The target is a gamma carbonic anhydrase family protein from Bdellovibrionales, and the chain used here may be a single domain of it. The site consists mostly of loops with some adjoining strand, and it mixes nonpolar and charged side chains.

Target sequence: MILRTVRGKTPQIDPSCFIAENAVLVGDLVLGRRSSVWYNVTLRADVASIRIGDESNIQDGTVVHGTFEKYATTIGHRVTVGHMVMLHGCRIGDGCLIGMGSVIMDGALVGENSLVGAGSLITEGKIFPPRSLILGRPARRVRELNEGELRGLEESADHYLLYSSWYRPVTAEPPT

The starting design, a helical minibinder of 63 residues: GESESEKFKEYLEYFKEYFKQLKAQGNIEEAEEQFEDFLEYLKEHGSKESVEELIELFRKLFV

Co-folded model of the target and the binder:
Amino acid sequence: MILRTVRGKTPQIDPSCFIAENAVLVGDLVLGRRSSVWYNVTLRADVASIRIGDESNIQDGTVVHGTFEKYATTIGHRVTVGHMVMLHGCRIGDGCLIGMGSVIMDGALVGENSLVGAGSLITEGKIFPPRSLILGRPARRVRELNEGELRGLEESADHYLLYSSWYRPVTAEPPT
Amino acid sequence: GESESEKFKEYLEYFKEYFKQLKAQGNIEEAEEQFEDFLEYLKEHGSKESVEELIELFRKLFV
Repeated sequence: MILRTVRGKTPQIDPSCFIAENAVLVGDLVLGRRSSVWYNVTLRADVASIRIGDESNIQDGTVVHGTFEKYATTIGHRVTVGHMVMLHGCRIGDGCLIGMGSVIMDGALVGENSLVGAGSLITEGKIFPPRSLILGRPARRVRELNEGELRGLEESADHYLLYSSWYRPVTAEPPT
Repeated sequence: GESESEKFKEYLEYFKEYFKQLKAQGNIEEAEEQFEDFLEYLKEHGSKESVEELIELFRKLFV
């Protein structure tokens, strides 16, 4: 991984995390237990902090940033952030799945256990309640998720715990 | 529980800020959409108190 201290802040990464060899981690970043950061990801917490909870996965090509003195980015526990997502100054609740190619802008809030469909644009300040199906450019709440969809969110987080375990040294203690 | 009550209070703070921005912009349609989305959620999953708090917030800002 490329690890950079900026303005006296060094990324704090739990030892149980998987971090891909070419991931870029900068500044005031905290990454929780058993979380994973995949290939070509940039987490740049130079002008605003980034907080990522436990058992969350940030997939390939995703960029996370924020706005100086105004919008930090927070990502909860057991969140799946799909490939090539842009998260800028937003709050993602626990258990969400952010579909690949989505853009989520400053001040937006995605309530817990929501599904953002691939390629969605969540515009500045937009707020979604928990358990929302969110689609479009600009994104709108379509309906509440059904039980199968909610299970799918949980399964996605579980799958990335498994996938990241394949990258650990054979002598590493498995996560509990 | 208390954890869900704390989360709802956090959502209310986001609402206050967003509704103020929308009011300043004259964007009443977006404010109504946001209100309806959360009202639908709270009627299914929230308390009577949460519903009443959201309604009162919207009324204070837009009615």

Every structure and binding outcome described here is computed by a predictive model, and none is measured. Residues cited with numbers up to 63 belong to the binder, and those with higher numbers to the target. The binder's first helix lies along target Arg91, Leu109 and Glu112 and reaches Ile127, while its second follows the loop from Lys126 to Arg131 and the strand bearing Arg140 and Arg141. Each trial alters the best design so far, called the parent.

Trial 1 puts phenylalanine in place of Glu10 and aspartate in place of Glu33. Both glutamates form salt bridges, Glu10 from the first helix to target Arg91, and Glu33 from the second to Lys126 and Arg140. Predicted binding is about the same, so the parent stays. Phe10 rests against Arg91 and Leu109, while the shorter Asp33 only grazes Arg140. New nonpolar contact may offset the lost salt bridges.

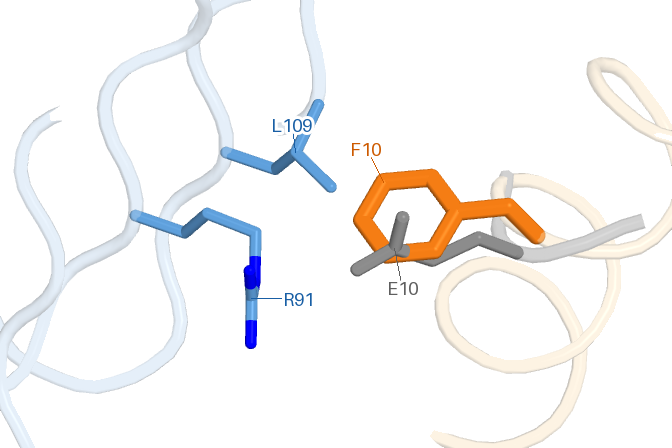
Phenylalanine (new, orange) in place of Glu10 (old, gray), with target Arg91 and Leu109 in blue. In every panel, a dashed line is a polar contact in that particular model; the description keeps to bonds found in a majority of the models.

Trial 2 changes the same salt-bridging pair, with lysine in place of Glu10 and methionine in place of Glu33. Together they are predicted to impair binding and are dropped. Lys10 finds no lasting partner, Met33 hardly reaches target Arg140, and binder Gln34 stops packing against Ile127. The bridges are again lost, this time probably without compensation, since lysine brings a like charge toward Arg91.

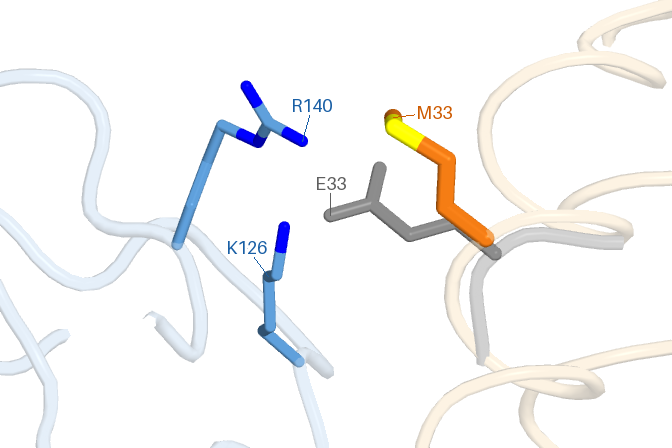
Methionine in place of Glu33, with target Lys126 and Arg140.

Trial 3 sets tyrosine in place of Asp37 and valine in place of Tyr41, both on the second helix. Asp37 lies against target Arg141, and Tyr41 covers Pro129 and Pro130. The pair is predicted to impair binding severely and is discarded. The binder can no longer be placed reliably, so there are no new contacts to read. Aromatic rings stack well on proline, which makes the loss of Tyr41 a plausible cause, but added bulk at position 37 could also matter.

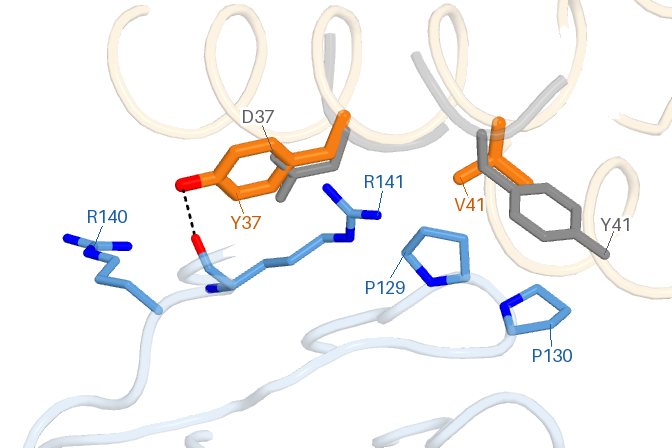
Tyrosine in place of Asp37 and valine in place of Tyr41, with target Pro129, Pro130, Arg140 and Arg141.

Trial 4 tests valine in place of Tyr11, whose ring extends from the first helix to target Leu109, Gly111 and Pro130. This single replacement is predicted to impair binding, and the parent stands. Val11 merely brushes Leu109, and binder Lys7 loses its packing against Glu112. Valine appears too short to span the surface that tyrosine covers.

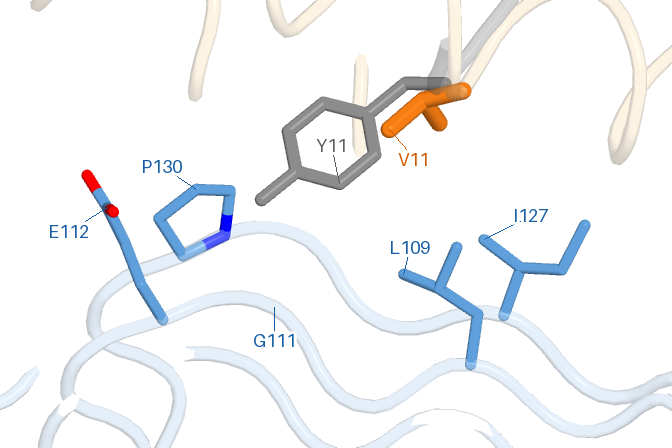
Valine in place of Tyr11, with target Leu109, Gly111, Glu112, Ile127 and Pro130.

Trial 5 combines alanine in place of Tyr18 with arginine in place of Asp37. Tyr18 lies across target Gly125, Lys126 and Ile127, and Asp37 meets Arg141. Binding is predicted to be greatly impaired, and neither replacement is kept. No dependable arrangement of the complex emerges. Alanine presumably uncovers the loop and arginine may repel Arg141, but their effects cannot be separated.

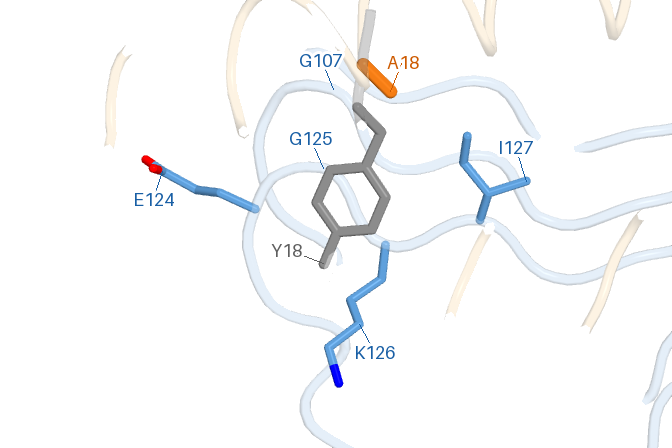
Alanine in place of Tyr18, with the target loop from Glu124 to Ile127.

Trial 6 introduces aspartate in place of Glu40, which forms a salt bridge with target Arg141, and phenylalanine in place of Leu61, a third-helix residue with no regular target contact. The pair is predicted to improve binding and becomes the parent. Asp40 keeps the bridge and Phe61 stays off the target. Elsewhere, binder Tyr11 gains contact with Ile127, and Lys7 loses its packing on Glu112. These small shifts do not clearly explain the gain, and neither replacement can be credited alone.

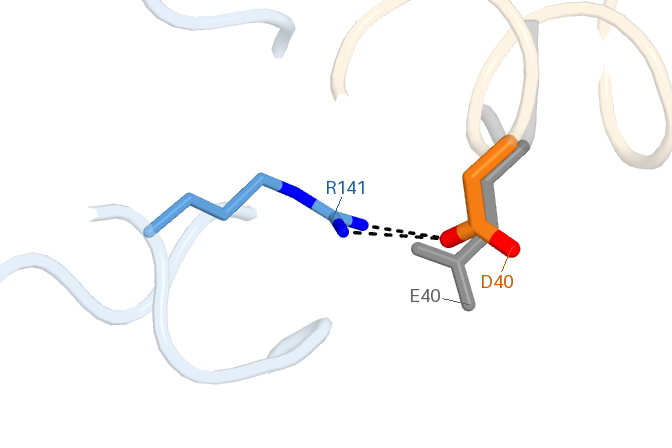
Aspartate in place of Glu40, with target Arg141.

Trial 7 uses tyrosine in place of Lys7 and leucine in place of Phe38. Lys7 forms a salt bridge with target Glu112, and Phe38 sits on Ile127, Phe128 and Pro129. The replacements are predicted to impair binding and are set aside. Tyr7 touches Glu112 but cannot pair with its charge, and Leu38 retains only Pro129. The lost bridge, the reduced nonpolar cover or both may be responsible.

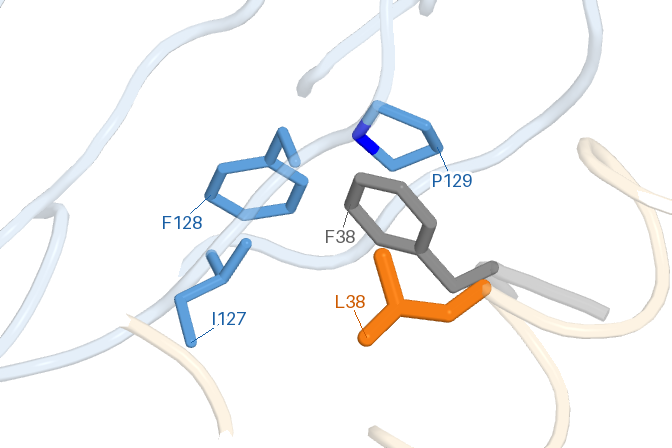
Leucine in place of Phe38, with target Ile127, Phe128 and Pro129.

Trial 8 has arginine in place of Tyr11 and tyrosine in place of Glu33. In this parent, Tyr11 contacts target Leu109, Ile127 and Pro130, while Glu33 pairs with Lys126 and Arg140. A large impairment of binding is predicted, so the parent remains. The binder's position becomes uncertain. A charge on a nonpolar patch is likely to be costly, and removing the salt bridges may add to the cost.

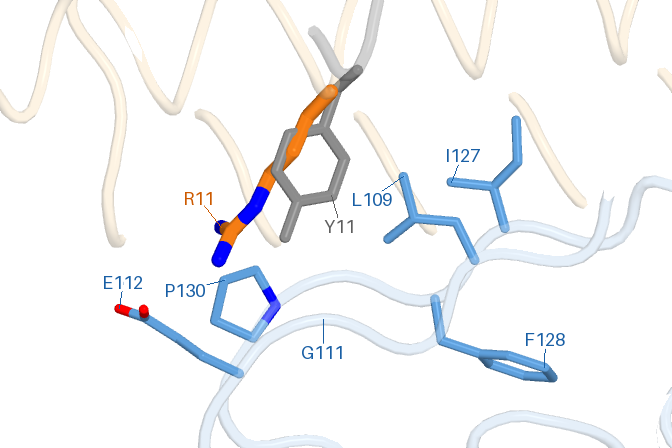
Arginine in place of Tyr11, overlaid on the parent's pose, with target Leu109, Ile127 and Pro130 among the residues drawn.

Trial 9 pairs arginine in place of Tyr11, on that same patch, with leucine in place of Lys7, the partner of target Glu112. This too is predicted to impair binding greatly and is dropped. Again the complex is too uncertain to show contacts. Arg11 is common to both trials and is the natural suspect, especially given the valine result, although each trial also removes a charged partner for the target.

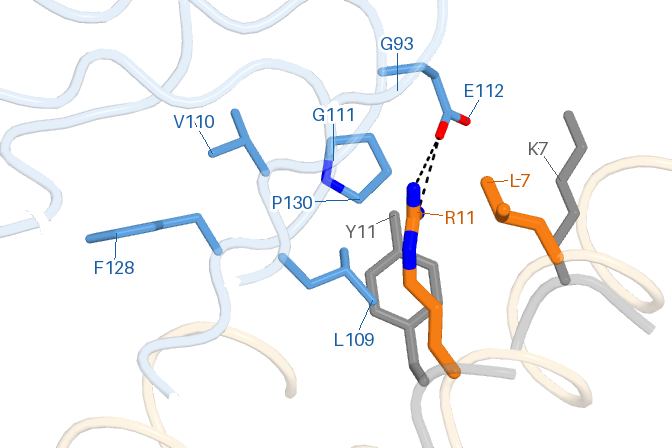
Arginine in place of Tyr11 and leucine in place of Lys7, with target residues including Leu109, Gly111, Glu112 and Pro130.

Trial 10 puts glutamine in place of Asp37, beside target Arg141, and isoleucine in place of Tyr41, over Pro129 and Pro130. The prediction is for severely impaired binding, and the parent is retained. No trustworthy placement is found. As in trial 3, a branched aliphatic side chain may be a poor substitute for a ring on the prolines, but position 37 changes both times as well.

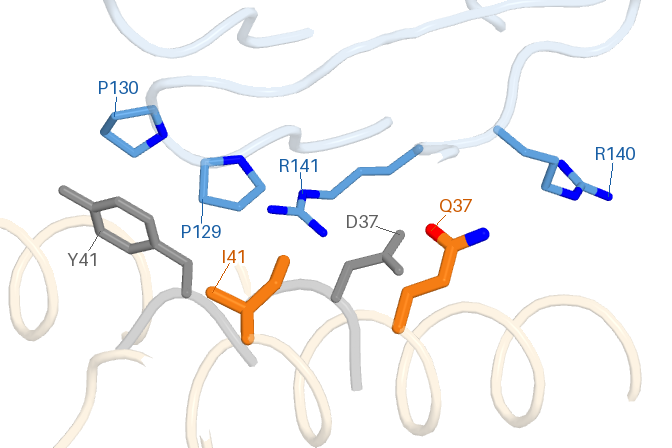
Isoleucine in place of Tyr41 and glutamine in place of Asp37, with target Pro129, Pro130, Arg140 and Arg141.

Trial 11 tests isoleucine in place of Gln34, a second-helix residue that touches target Ile127 and hydrogen-bonds to its backbone. The replacement is predicted to improve binding and is carried forward. Ile34 lies against Lys126 and Ile127. Binder Gln21 gains a hydrogen bond to the Glu124 backbone and Asp37 reaches Pro129, while Tyr11 leaves Ile127. Nonpolar packing here, with the adjustments around it, seems to outweigh the lost hydrogen bond.

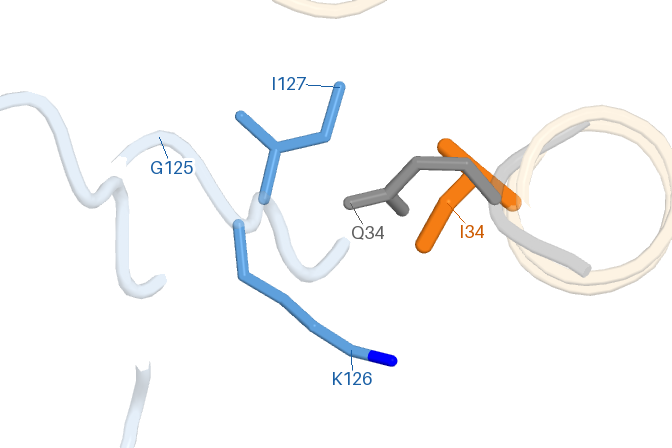
Isoleucine in place of Gln34, with target Gly125, Lys126 and Ile127.

Trial 12 tests isoleucine in place of Glu13, a first-helix residue without a consistent target partner. Predicted binding is essentially unchanged, and so the parent stays. Ile13 does not engage the target either, which probably explains the indifference.

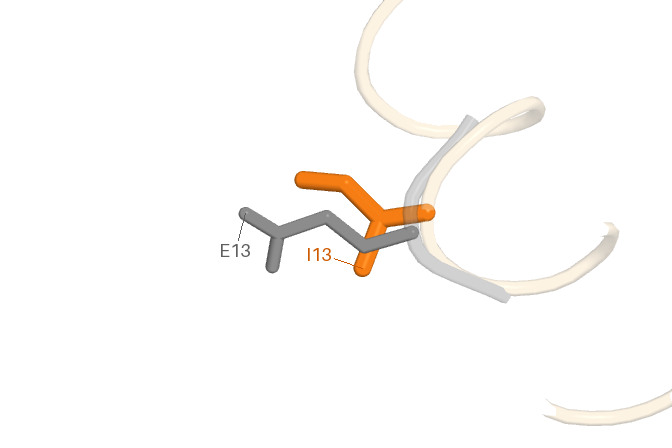
Isoleucine in place of Glu13, with no target residue near enough to draw.

Trial 13 brings isoleucine in place of Phe15 and arginine in place of Tyr18. Both first-helix rings touch target Ile127, and Tyr18 also covers Gly125 and Lys126. Binding is predicted to improve, making this the new parent. Ile15 only skims Ile127, but Arg18 lies along Gly125 and Ile127 and hydrogen-bonds to the backbones of Glu124 and Gly125. Binder Tyr11 gains a hydrogen bond to the Glu112 backbone and Tyr14 one to Arg91, while Gln21 releases Glu124 and Glu30 loses its salt bridge with Lys126. Arginine may suit this loop because, unlike alanine, it is long enough to cover it and can donate hydrogen bonds to its carbonyls. Ile15 may also contribute.

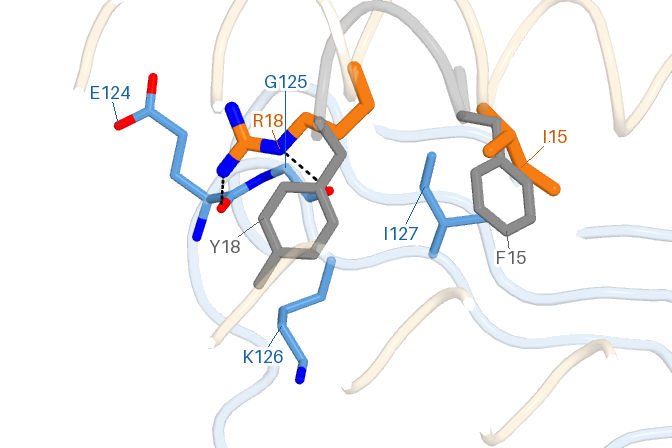
Arginine in place of Tyr18 and isoleucine in place of Phe15, with target Glu124, Gly125, Lys126 and Ile127.

Trial 14 sets lysine in place of Glu44, a second-helix residue in marginal contact with target Glu144. Little change in binding is predicted, and the replacement is not kept. Lys44 sits near the like-charged Arg141, and binder Asp40 near Glu144. With both charges nearby on the target, this position may have no strong preference for either.

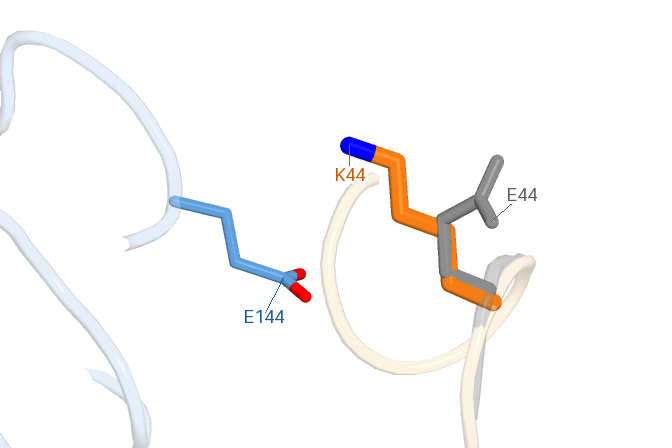
Lysine in place of Glu44, with target Glu144.

Trial 15 repeats lysine in place of Glu44, at the fringe of target Glu144, and adds asparagine in place of Asp37, which touches Pro129 and Arg141. Predicted binding holds level, and the parent stands. Asn37 keeps both contacts, Lys44 just grazes Glu144, and Asp40 again lies near that glutamate. Asparagine's close resemblance in shape to aspartate probably preserves the fit.

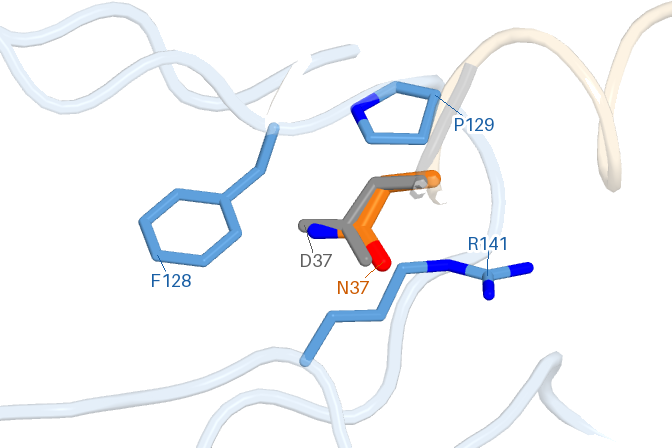
Asparagine in place of Asp37, with target Phe128, Pro129 and Arg141.

Trial 16 isolates asparagine in place of Asp37, against target Pro129 and Arg141. It is predicted to leave binding about as it is, and is not adopted. Both contacts persist, suggesting that a negative charge is dispensable here. Size may matter more, although the larger residues are tried only alongside other replacements.

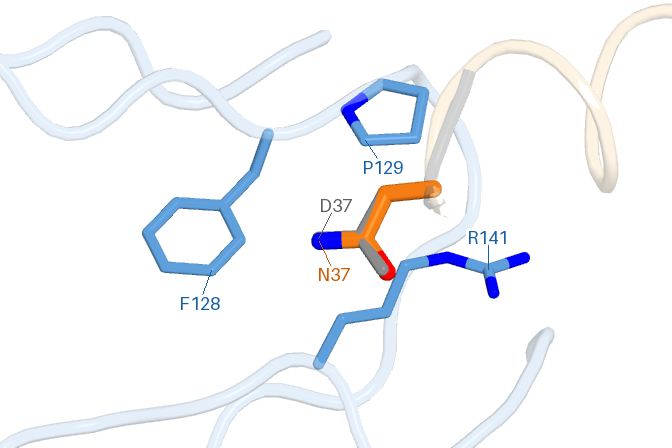
Target Phe128, Pro129 and Arg141 around asparagine in place of Asp37.

The best design is the one from trial 13, which is predicted to bind far better than the start. It carries isoleucine in place of Phe15, arginine in place of Tyr18, isoleucine in place of Gln34, aspartate in place of Glu40 and phenylalanine in place of Leu61.

Final sequence: GESESEKFKEYLEYIKERFKQLKAQGNIEEAEEIFEDFLDYLKEHGSKESVEELIELFRKFFV

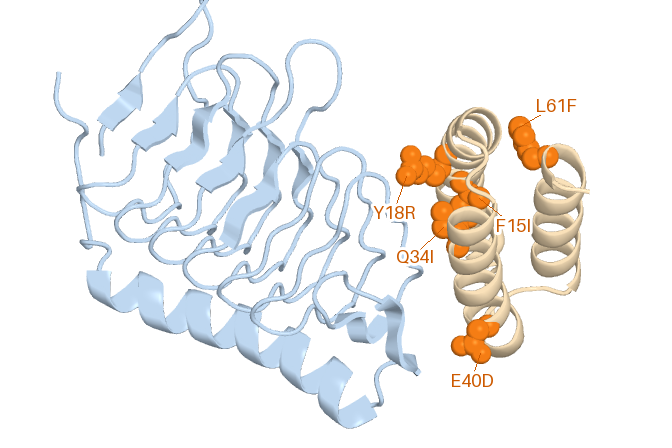
The whole final complex, with the target pale blue, the binder pale orange and the side chains that differ from the start as orange spheres.

The predictions favor a binder that covers this target's nonpolar loop residues with aromatic rings: Tyr11 on Leu109 and Pro130, Phe38 on Ile127 through Pro129, and Tyr41 on the two prolines. The evidence is most direct for Tyr11, the only one of these replaced alone. They also favor nonpolar isoleucine at position 34 against Ile127 and, in company with Ile15, arginine at position 18 to bond with the backbone of Glu124 and Gly125. Around this center, the best design keeps salt bridges from binder Lys7 to Glu112, Glu33 to Lys126 and Arg140, and Asp40 to Arg141. Binder Tyr14 and His45, never varied, add hydrogen bonds to Arg91 and Glu144 respectively. Position 37 accepts aspartate or asparagine, and positions 13 and 44 tolerate the replacements tried. The predictions disfavor designs that trade the rings at 11, 38 or 41 for smaller aliphatic side chains and, on the evidence of paired replacements only, those that cut position 18 down to alanine or put positive charge at 10, 11 or 37.